# Point mutations in a nanobody against a thioesterase-like protein

The target is the fluoroacetyl-CoA-specific thioesterase-like domain-containing protein from Eubacteriales.

Target sequence: MLETGIRGEAKEVVSESNSAQAMKSGELKVYATPSMIALMEQAAYKSVAAELEEGKGTVGTLMNVSHISATPLGMEVTAKSELVEIDRKRLVFKVEAFDERGRIGEGTHERFMIDNEKFQEKANNK

Starting nanobody, numbered sequentially along the chain: EVQLVESGGGTVQPGGSLRLSCEVSGTDFSKASVGWDRQAPGKQRELVATIGSFGFTVYADSVKGRFAISRDKDKNTVYLEMNNLKPEDTAVYYCDVLYVPRGGNEGERSWGQGTQVTVSS

Backbone model:
Amino acid sequence: MLETGIRGEAKEVVSESNSAQAMKSGELKVYATPSMIALMEQAAYKSVAAELEEGKGTVGTLMNVSHISATPLGMEVTAKSELVEIDRKRLVFKVEAFDERGRIGEGTHERFMIDNEKFQEKANNK
Amino acid sequence: EVQLVESGGGTVQPGGSLRLSCEVSGTDFSKASVGWDRQAPGKQRELVATIGSFGFTVYADSVKGRFAISRDKDKNTVYLEMNNLKPEDTAVYYCDVLYVPRGGNEGERSWGQGTQVTVSS
Repeated sequence: MLETGIRGEAKEVVSESNSAQAMKSGELKVYATPSMIALMEQAAYKSVAAELEEGKGTVGTLMNVSHISATPLGMEVTAKSELVEIDRKRLVFKVEAFDERGRIGEGTHERFMIDNEKFQEKANNK
Repeated sequence: EVQLVESGGGTVQPGGSLRLSCEVSGTDFSKASVGWDRQAPGKQRELVATIGSFGFTVYADSVKGRFAISRDKDKNTVYLEMNNLKPEDTAVYYCDVLYVPRGGNEGERSWGQGTQVTVSS
């Protein structure tokens, strides 16, 4: 059952491939802000996936976060999410990310419930 | 200025319990991430537990299931309940706070003076 309070978690290790340099979001070999954002999205969307009907999914519609601490290569990053609001098809999550030394980012993320095939077809026929 | 005042350390036997407290002032506690580090003799300081502004918690693997972090936003206080203590938990425990200074966009970390926890016998 889809309800507020559902929590999600996703983890990855910082490497050259998810660094700012590799993601082309900066020049340094530190965890990229877009990589943190992607991990936060992963935590959120997977947390509700089992509560949706077959063939239904969500798409991201808003990400409003800060990234306040750099993480070096080799450290593990954990993103955590909680579903805090459901307004018809609109889902709002609180998200935070942590590395081995503490919090590195936080904010809010919104997703919208969709029919996977219909949404993909509409996108392909733009 | 950020200030952290720790209390609750002491000596206990293996299997015992302690509750550490840390009062934080000089920053907006509701927006900070607060937690506990520890440093045993001859070892590097390590994160033990942290709690983010939204209440998410992270623990070191070595303490999961035995320690519980919590906070009281009204008292600007973070707590660490330590249960089933083991000799390897012996260390100086430091309260820490991660905050974004006014007018800044990068997190800064401050630590308290530390409180000794000794698990002996």

All structures and binding effects described here are computed predictions, and none has been measured.

## L98->N

Against the target, L98->N makes for a far better predicted binder. In the starting design, L98 in the binder's CDR3 rests against target R103. With asparagine, this packing gives way to hydrogen bonds with R103 that involve the backbones of both residues. A small polar side chain probably suits the site because it can satisfy exposed backbone groups, which leucine's side chain cannot. This mutant becomes the current lead.

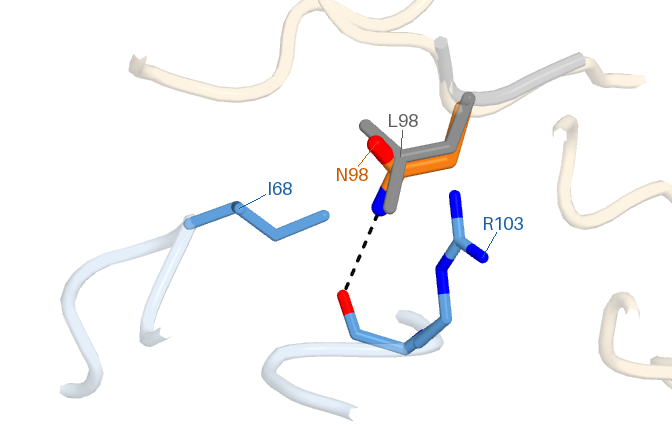
L98->N beside target I68 and R103, with the old side chain in gray, the new one in orange and target residues in blue. Dashes in these pictures mark polar contacts in a single prediction; the discussion ignores those that don't recur across predictions.

## G52->R

With G52->R, predicted affinity for the target worsens sharply. Binder G52, in CDR2, only grazes target E96 and F98, and the arginine mutant cannot be placed reliably on the target. The likely cause is a lack of room for a side chain where CDR2 approaches the target strand. The mutation is dropped.

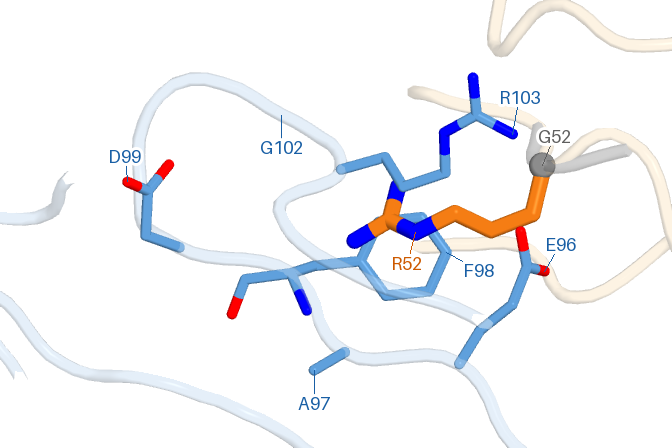
G52->R laid onto the earlier design's pose, with target E96, A97, F98, D99, G102 and R103.

## G52->T

The next mutant carries G52->T and is predicted to bind far more loosely than the current lead. Threonine is uncharged and much smaller than arginine, yet it also yields no dependable binding geometry. This suggests that the site near target E96 and F98 needs glycine's minimal size or its backbone freedom. Glycine stays.

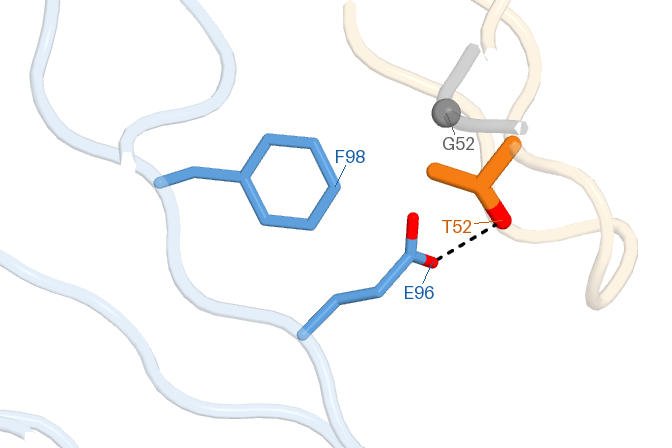
G52->T with target E96 and F98.

## A32->Y

A32->Y makes for a worse binder in the prediction. This CDR1 position has only marginal contact with target R103, whether it holds alanine or tyrosine. The contacts do not explain the loss, although the ring may be hard to fit within the binder's own loop. Alanine is retained.

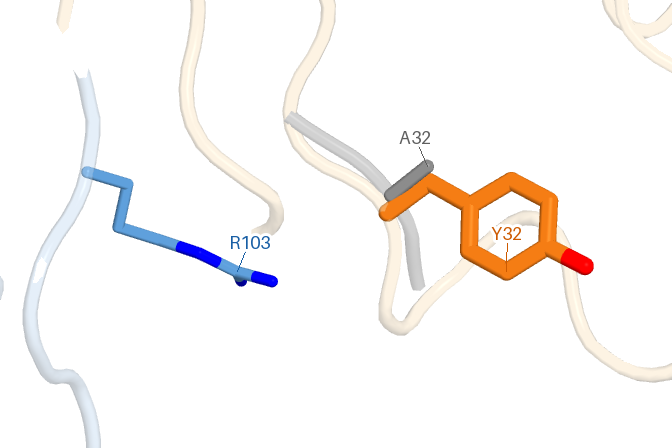
A32->Y with target R103.

## F56->I

With F56->I, computed affinity falls steeply. In the current lead, F56 of CDR2 lies across the target's strands, against R7, K80, S81, E82, K94, E96 and F98. Most of these residues are charged, but the carbon portions of their side chains offer a surface for a flat ring. The isoleucine mutant has no reliable placement, perhaps because a shorter, β-branched side chain cannot cover this patch. It is set aside.

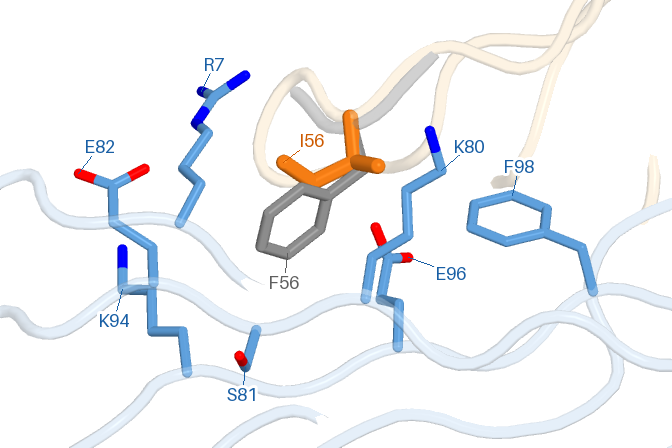
F56->I laid onto the earlier design's pose, with target R7, K80, S81, E82, K94, E96 and F98.

## E106->F

The mutant with E106->F in the binder's CDR3 is predicted to bind more tightly than the current lead. Both glutamate and phenylalanine merely brush target I68, so direct contacts do not account for the gain. Removing a charge near a hydrophobic target residue may help, as may a change in the loop's preferred shape. The mutation is carried forward with L98->N.

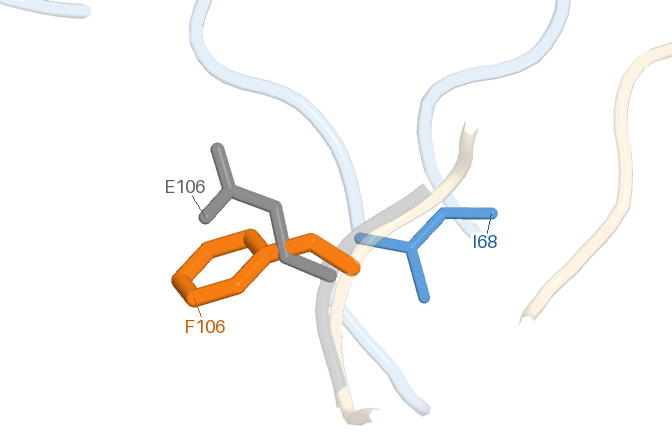
Binder E106->F with target I68.

## G52->R with N98 and F106

On this background, G52->R makes for a far worse predicted binder. As before, glycine sits just within reach of target E96 and F98, and arginine leaves the complex without a trustworthy structure. The change in CDR3 evidently does not relieve the constraint in CDR2, and the current lead stands.

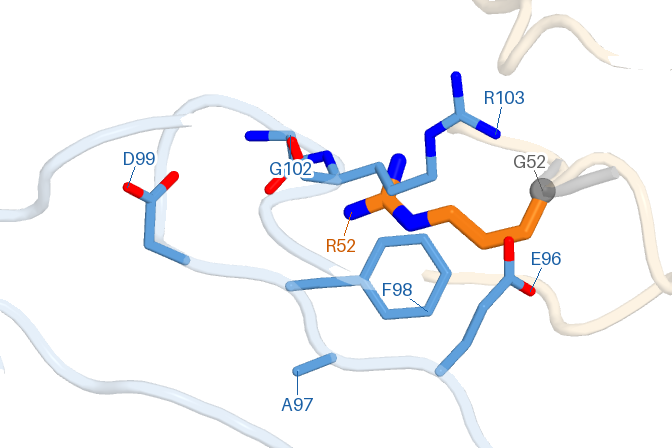
G52->R superimposed on the earlier design's pose, with target E96, A97, F98, D99, G102 and R103.

## A32->W

With A32->W, modelled affinity worsens. Tryptophan, like alanine, hardly reaches target R103. Elsewhere, binder S53 loses its hydrogen bond to target E106, and the backbone of binder N98 loses its bond to target R103. Together with the tyrosine result, this suggests that a bulky ring at position 32 unsettles its surroundings while adding no useful contact. The mutation is not kept.

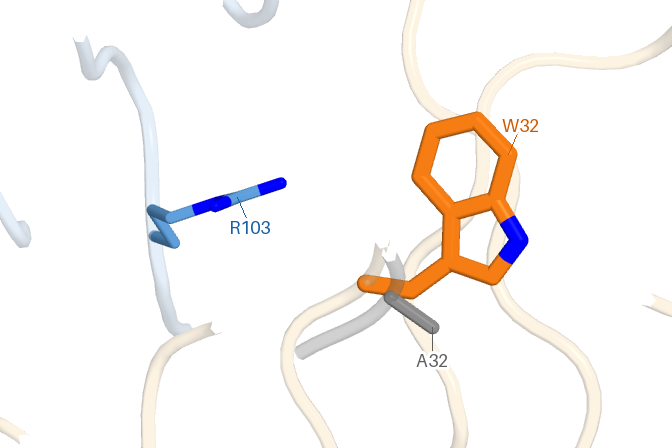
A32->W with target R103.

## G107->A

The G107->A mutant is expected to bind more tightly than the current lead. Binder G107, in CDR3, forms a backbone-to-backbone hydrogen bond with target I68. Alanine preserves that bond and also packs against I68, a natural pairing of a methyl group with an aliphatic side chain and a plausible source of the gain. Binder N98 also acquires a further hydrogen bond to target R103, while binder F56 loses touch with target K94. The current lead now carries L98->N + E106->F + G107->A.

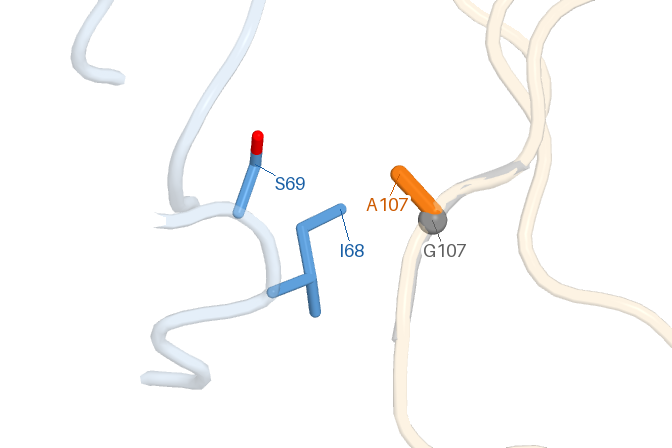
Binder G107->A with target I68 and S69.

## F56->H

Against the target, F56->H makes for a much worse predicted binder. Histidine keeps contact with target K80, S81, E96 and F98, reaches V95 and hydrogen bonds to E96, but gives up R7 and E82. Packing is also lost between binder L47 and target R101, and between binder F54 and target V95. The new hydrogen bond apparently cannot compensate for a smaller, more polar ring. Phenylalanine stays.

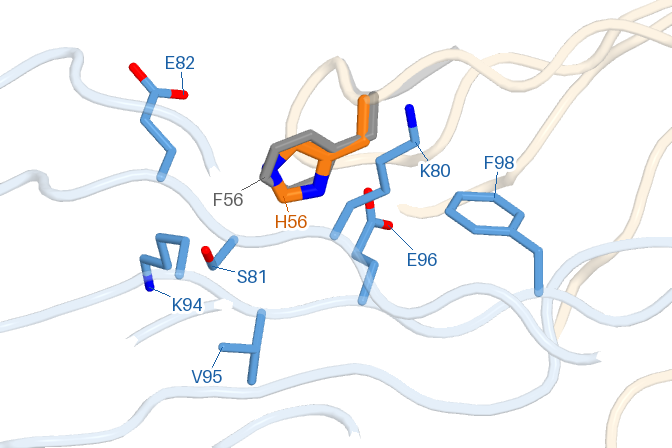
F56->H with target K80, S81, E82, K94, V95, E96 and F98.

## V34->L

With V34->L, predicted affinity is roughly maintained. Neither residue at this CDR1 position makes a persistent contact with the target, so the conservative exchange probably has little bearing on the interface. It is not carried forward.

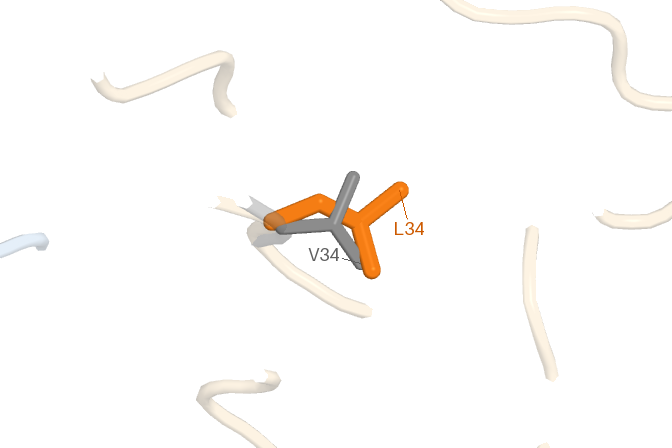
V34->L, with no target residue close enough to be drawn.

## N105->V

The N105->V mutant is predicted to bind about as tightly as the current lead. This CDR3 residue only skims target I68 before and after the change, which suggests a peripheral position. Binder F56 regains its contact with target K94 without evident benefit. The current lead keeps asparagine.

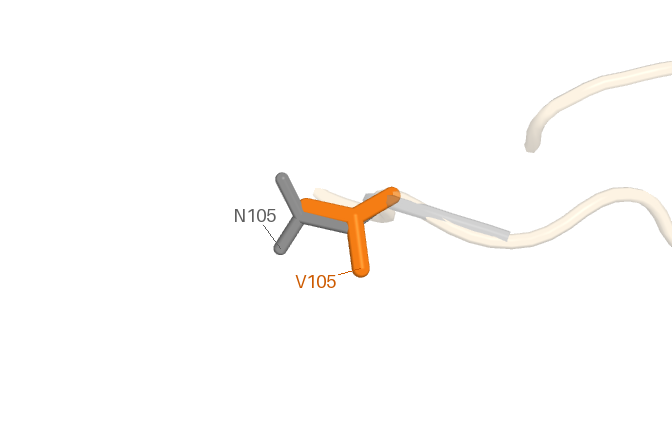
N105->V, with no target residue near enough to be drawn.

## F56->L

F56->L makes for a worse modelled binder, though the penalty is smaller than those seen with isoleucine and histidine. Leucine lies against target R7, K80, S81 and E96, and its backbone hydrogen bonds to E96. It no longer reaches target E82 or F98, and binder F54 again loses target V95. Hydrophobicity alone seems insufficient when the side chain cannot span the patch. The mutation is dropped.

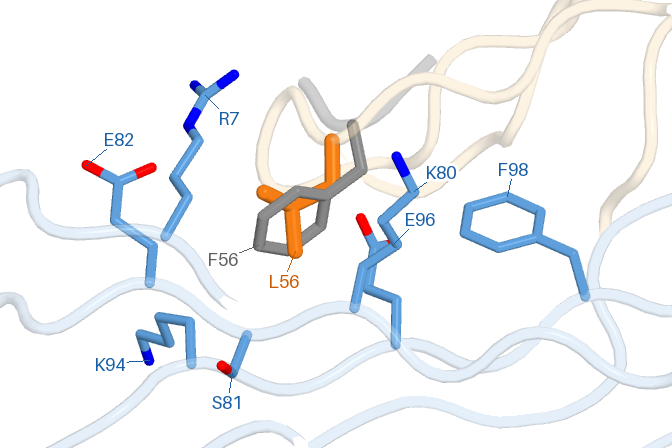
F56->L with target R7, K80, S81, E82, K94, E96 and F98.

## T50->P

With T50->P, computed affinity stays about the same. Threonine and proline at this CDR2 position both sit against the ring of target F98. The contact appears to depend on a compact carbon surface, with little need for the threonine hydroxyl. The current lead is unchanged.

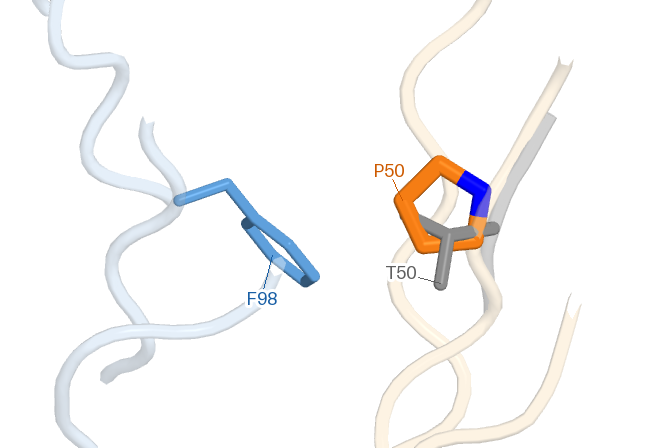
T50->P with target F98.

## F56->M

The F56->M mutant is expected to bind about as tightly as the current lead. Methionine covers target K80, S81, E82, E96 and F98, trades R7 for K94, and hydrogen bonds to E96 through its backbone. Its long, flexible, nonpolar chain probably substitutes for the ring, as it is the only replacement seen to retain both target E82 and F98. Binder F54 loses target V95 here too, so that loss alone is unlikely to explain the histidine and leucine results. The current lead keeps F56.

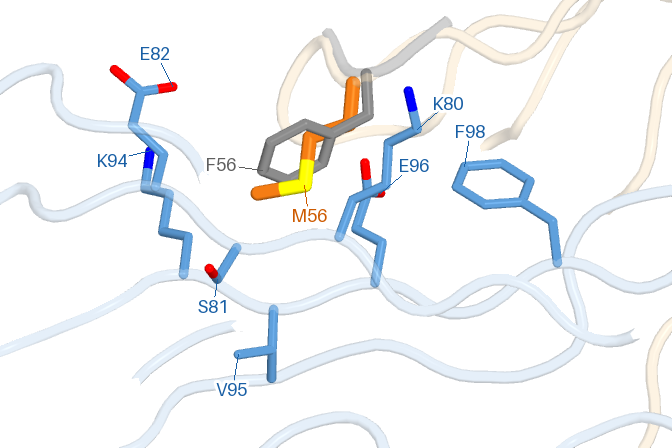
F56->M with target K80, S81, E82, K94, V95, E96 and F98.

## R109->F

R109->F makes for an essentially unchanged binder in the prediction. Binder R109, in CDR3, hydrogen bonds to the backbone of target R101 but also brings a positive charge close to that arginine. Phenylalanine removes both features and only lightly touches target S69, R101 and R103. The lost bond and the relieved repulsion may cancel. The mutation is not adopted.

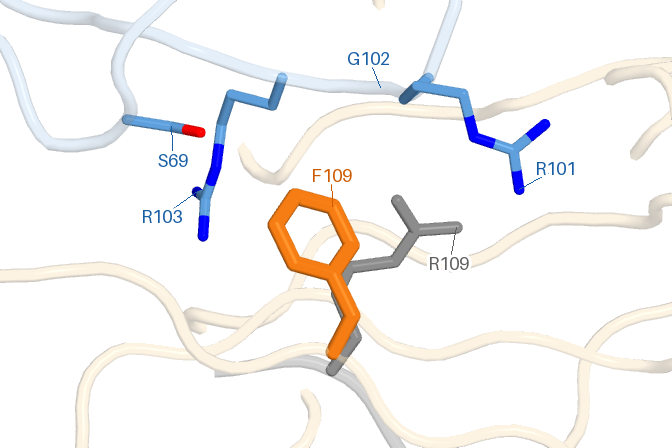
R109->F with target S69, R101, G102 and R103.

## N98->E

With N98->E, predicted affinity is approximately maintained. Glutamate keeps the backbone-mediated hydrogen bonds with target R103 and replaces asparagine's remaining bond with packing and a salt bridge. The charge pair brings no clear advantage, possibly because partly burying a carboxylate has its own cost. The bonds shared by both residues may be what sets them apart from leucine. Asparagine remains.

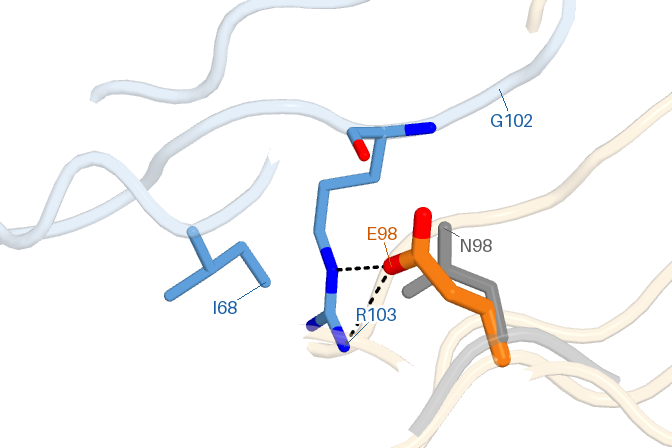
N98->E with target I68, G102 and R103.

## S33->N

The S33->N mutant is predicted to bind far more loosely than the current lead. Binder S33, in CDR1, rests against target R103. Asparagine keeps that contact and adds a hydrogen bond to the R103 backbone, and binder F56 regains target K94. However, binder N98 loses a hydrogen bond to R103. The larger side chain may crowd the arrangement around this arginine, though the contacts only partly explain so large a drop. Serine is kept.

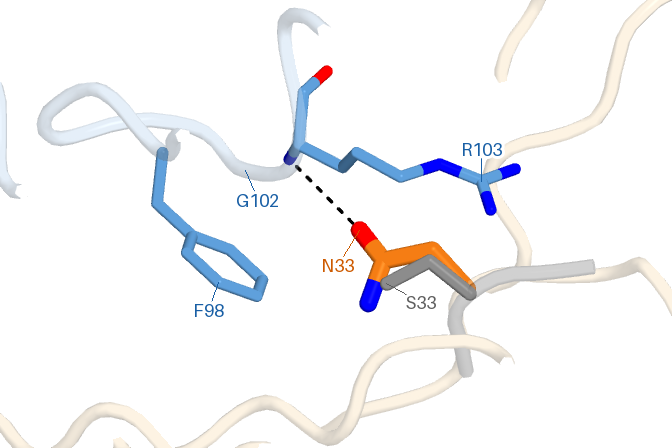
S33->N with target F98, G102 and R103.

## L98->N + E106->F + G107->A

The best design overall carries L98->N + E106->F + G107->A. It is predicted to bind far better than the starting nanobody, and its interface is modelled with confidence.

Final sequence: EVQLVESGGGTVQPGGSLRLSCEVSGTDFSKASVGWDRQAPGKQRELVATIGSFGFTVYADSVKGRFAISRDKDKNTVYLEMNNLKPEDTAVYYCDVNYVPRGGNFAERSWGQGTQVTVSS

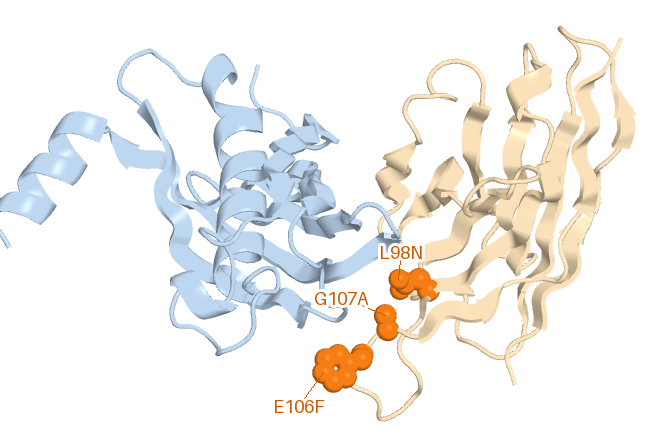
The whole final complex, with the target in pale blue, the binder in pale orange and the side chains from L98->N + E106->F + G107->A as orange spheres.

## What the target wants from a binder

The predictions favor a CDR2 that lies close against the target's strands. Binder position 56 needs a large nonpolar side chain that reaches both target E82 and F98, with phenylalanine and methionine about equal, and position 52 favors glycine. Around them, binder F54 packs on target K94, V95, E96, E106 and G107, binder S53 and T57 supply hydrogen bonds, and binder T50 and V58 meet target F98. Of these supporting positions, only 50 is varied, and it tolerates proline.

Around target R103, the predictions favor a hydrogen-bonding asparagine or glutamate at binder position 98, with the small serine kept at 33. Near target I68, they favor alanine at binder position 107, which adds packing to a backbone hydrogen bond, and phenylalanine at 106, for reasons the contacts leave open. The framework contributes a salt bridge from binder D37 to target R101, whose importance is untested.

The changes to avoid are arginine or threonine at binder position 52, large aromatics at 32, asparagine at 33, and isoleucine, histidine or leucine at 56. An added hydrogen bond or salt bridge does not by itself improve predicted binding, and appears to matter less than how well the side chain fits among the existing contacts.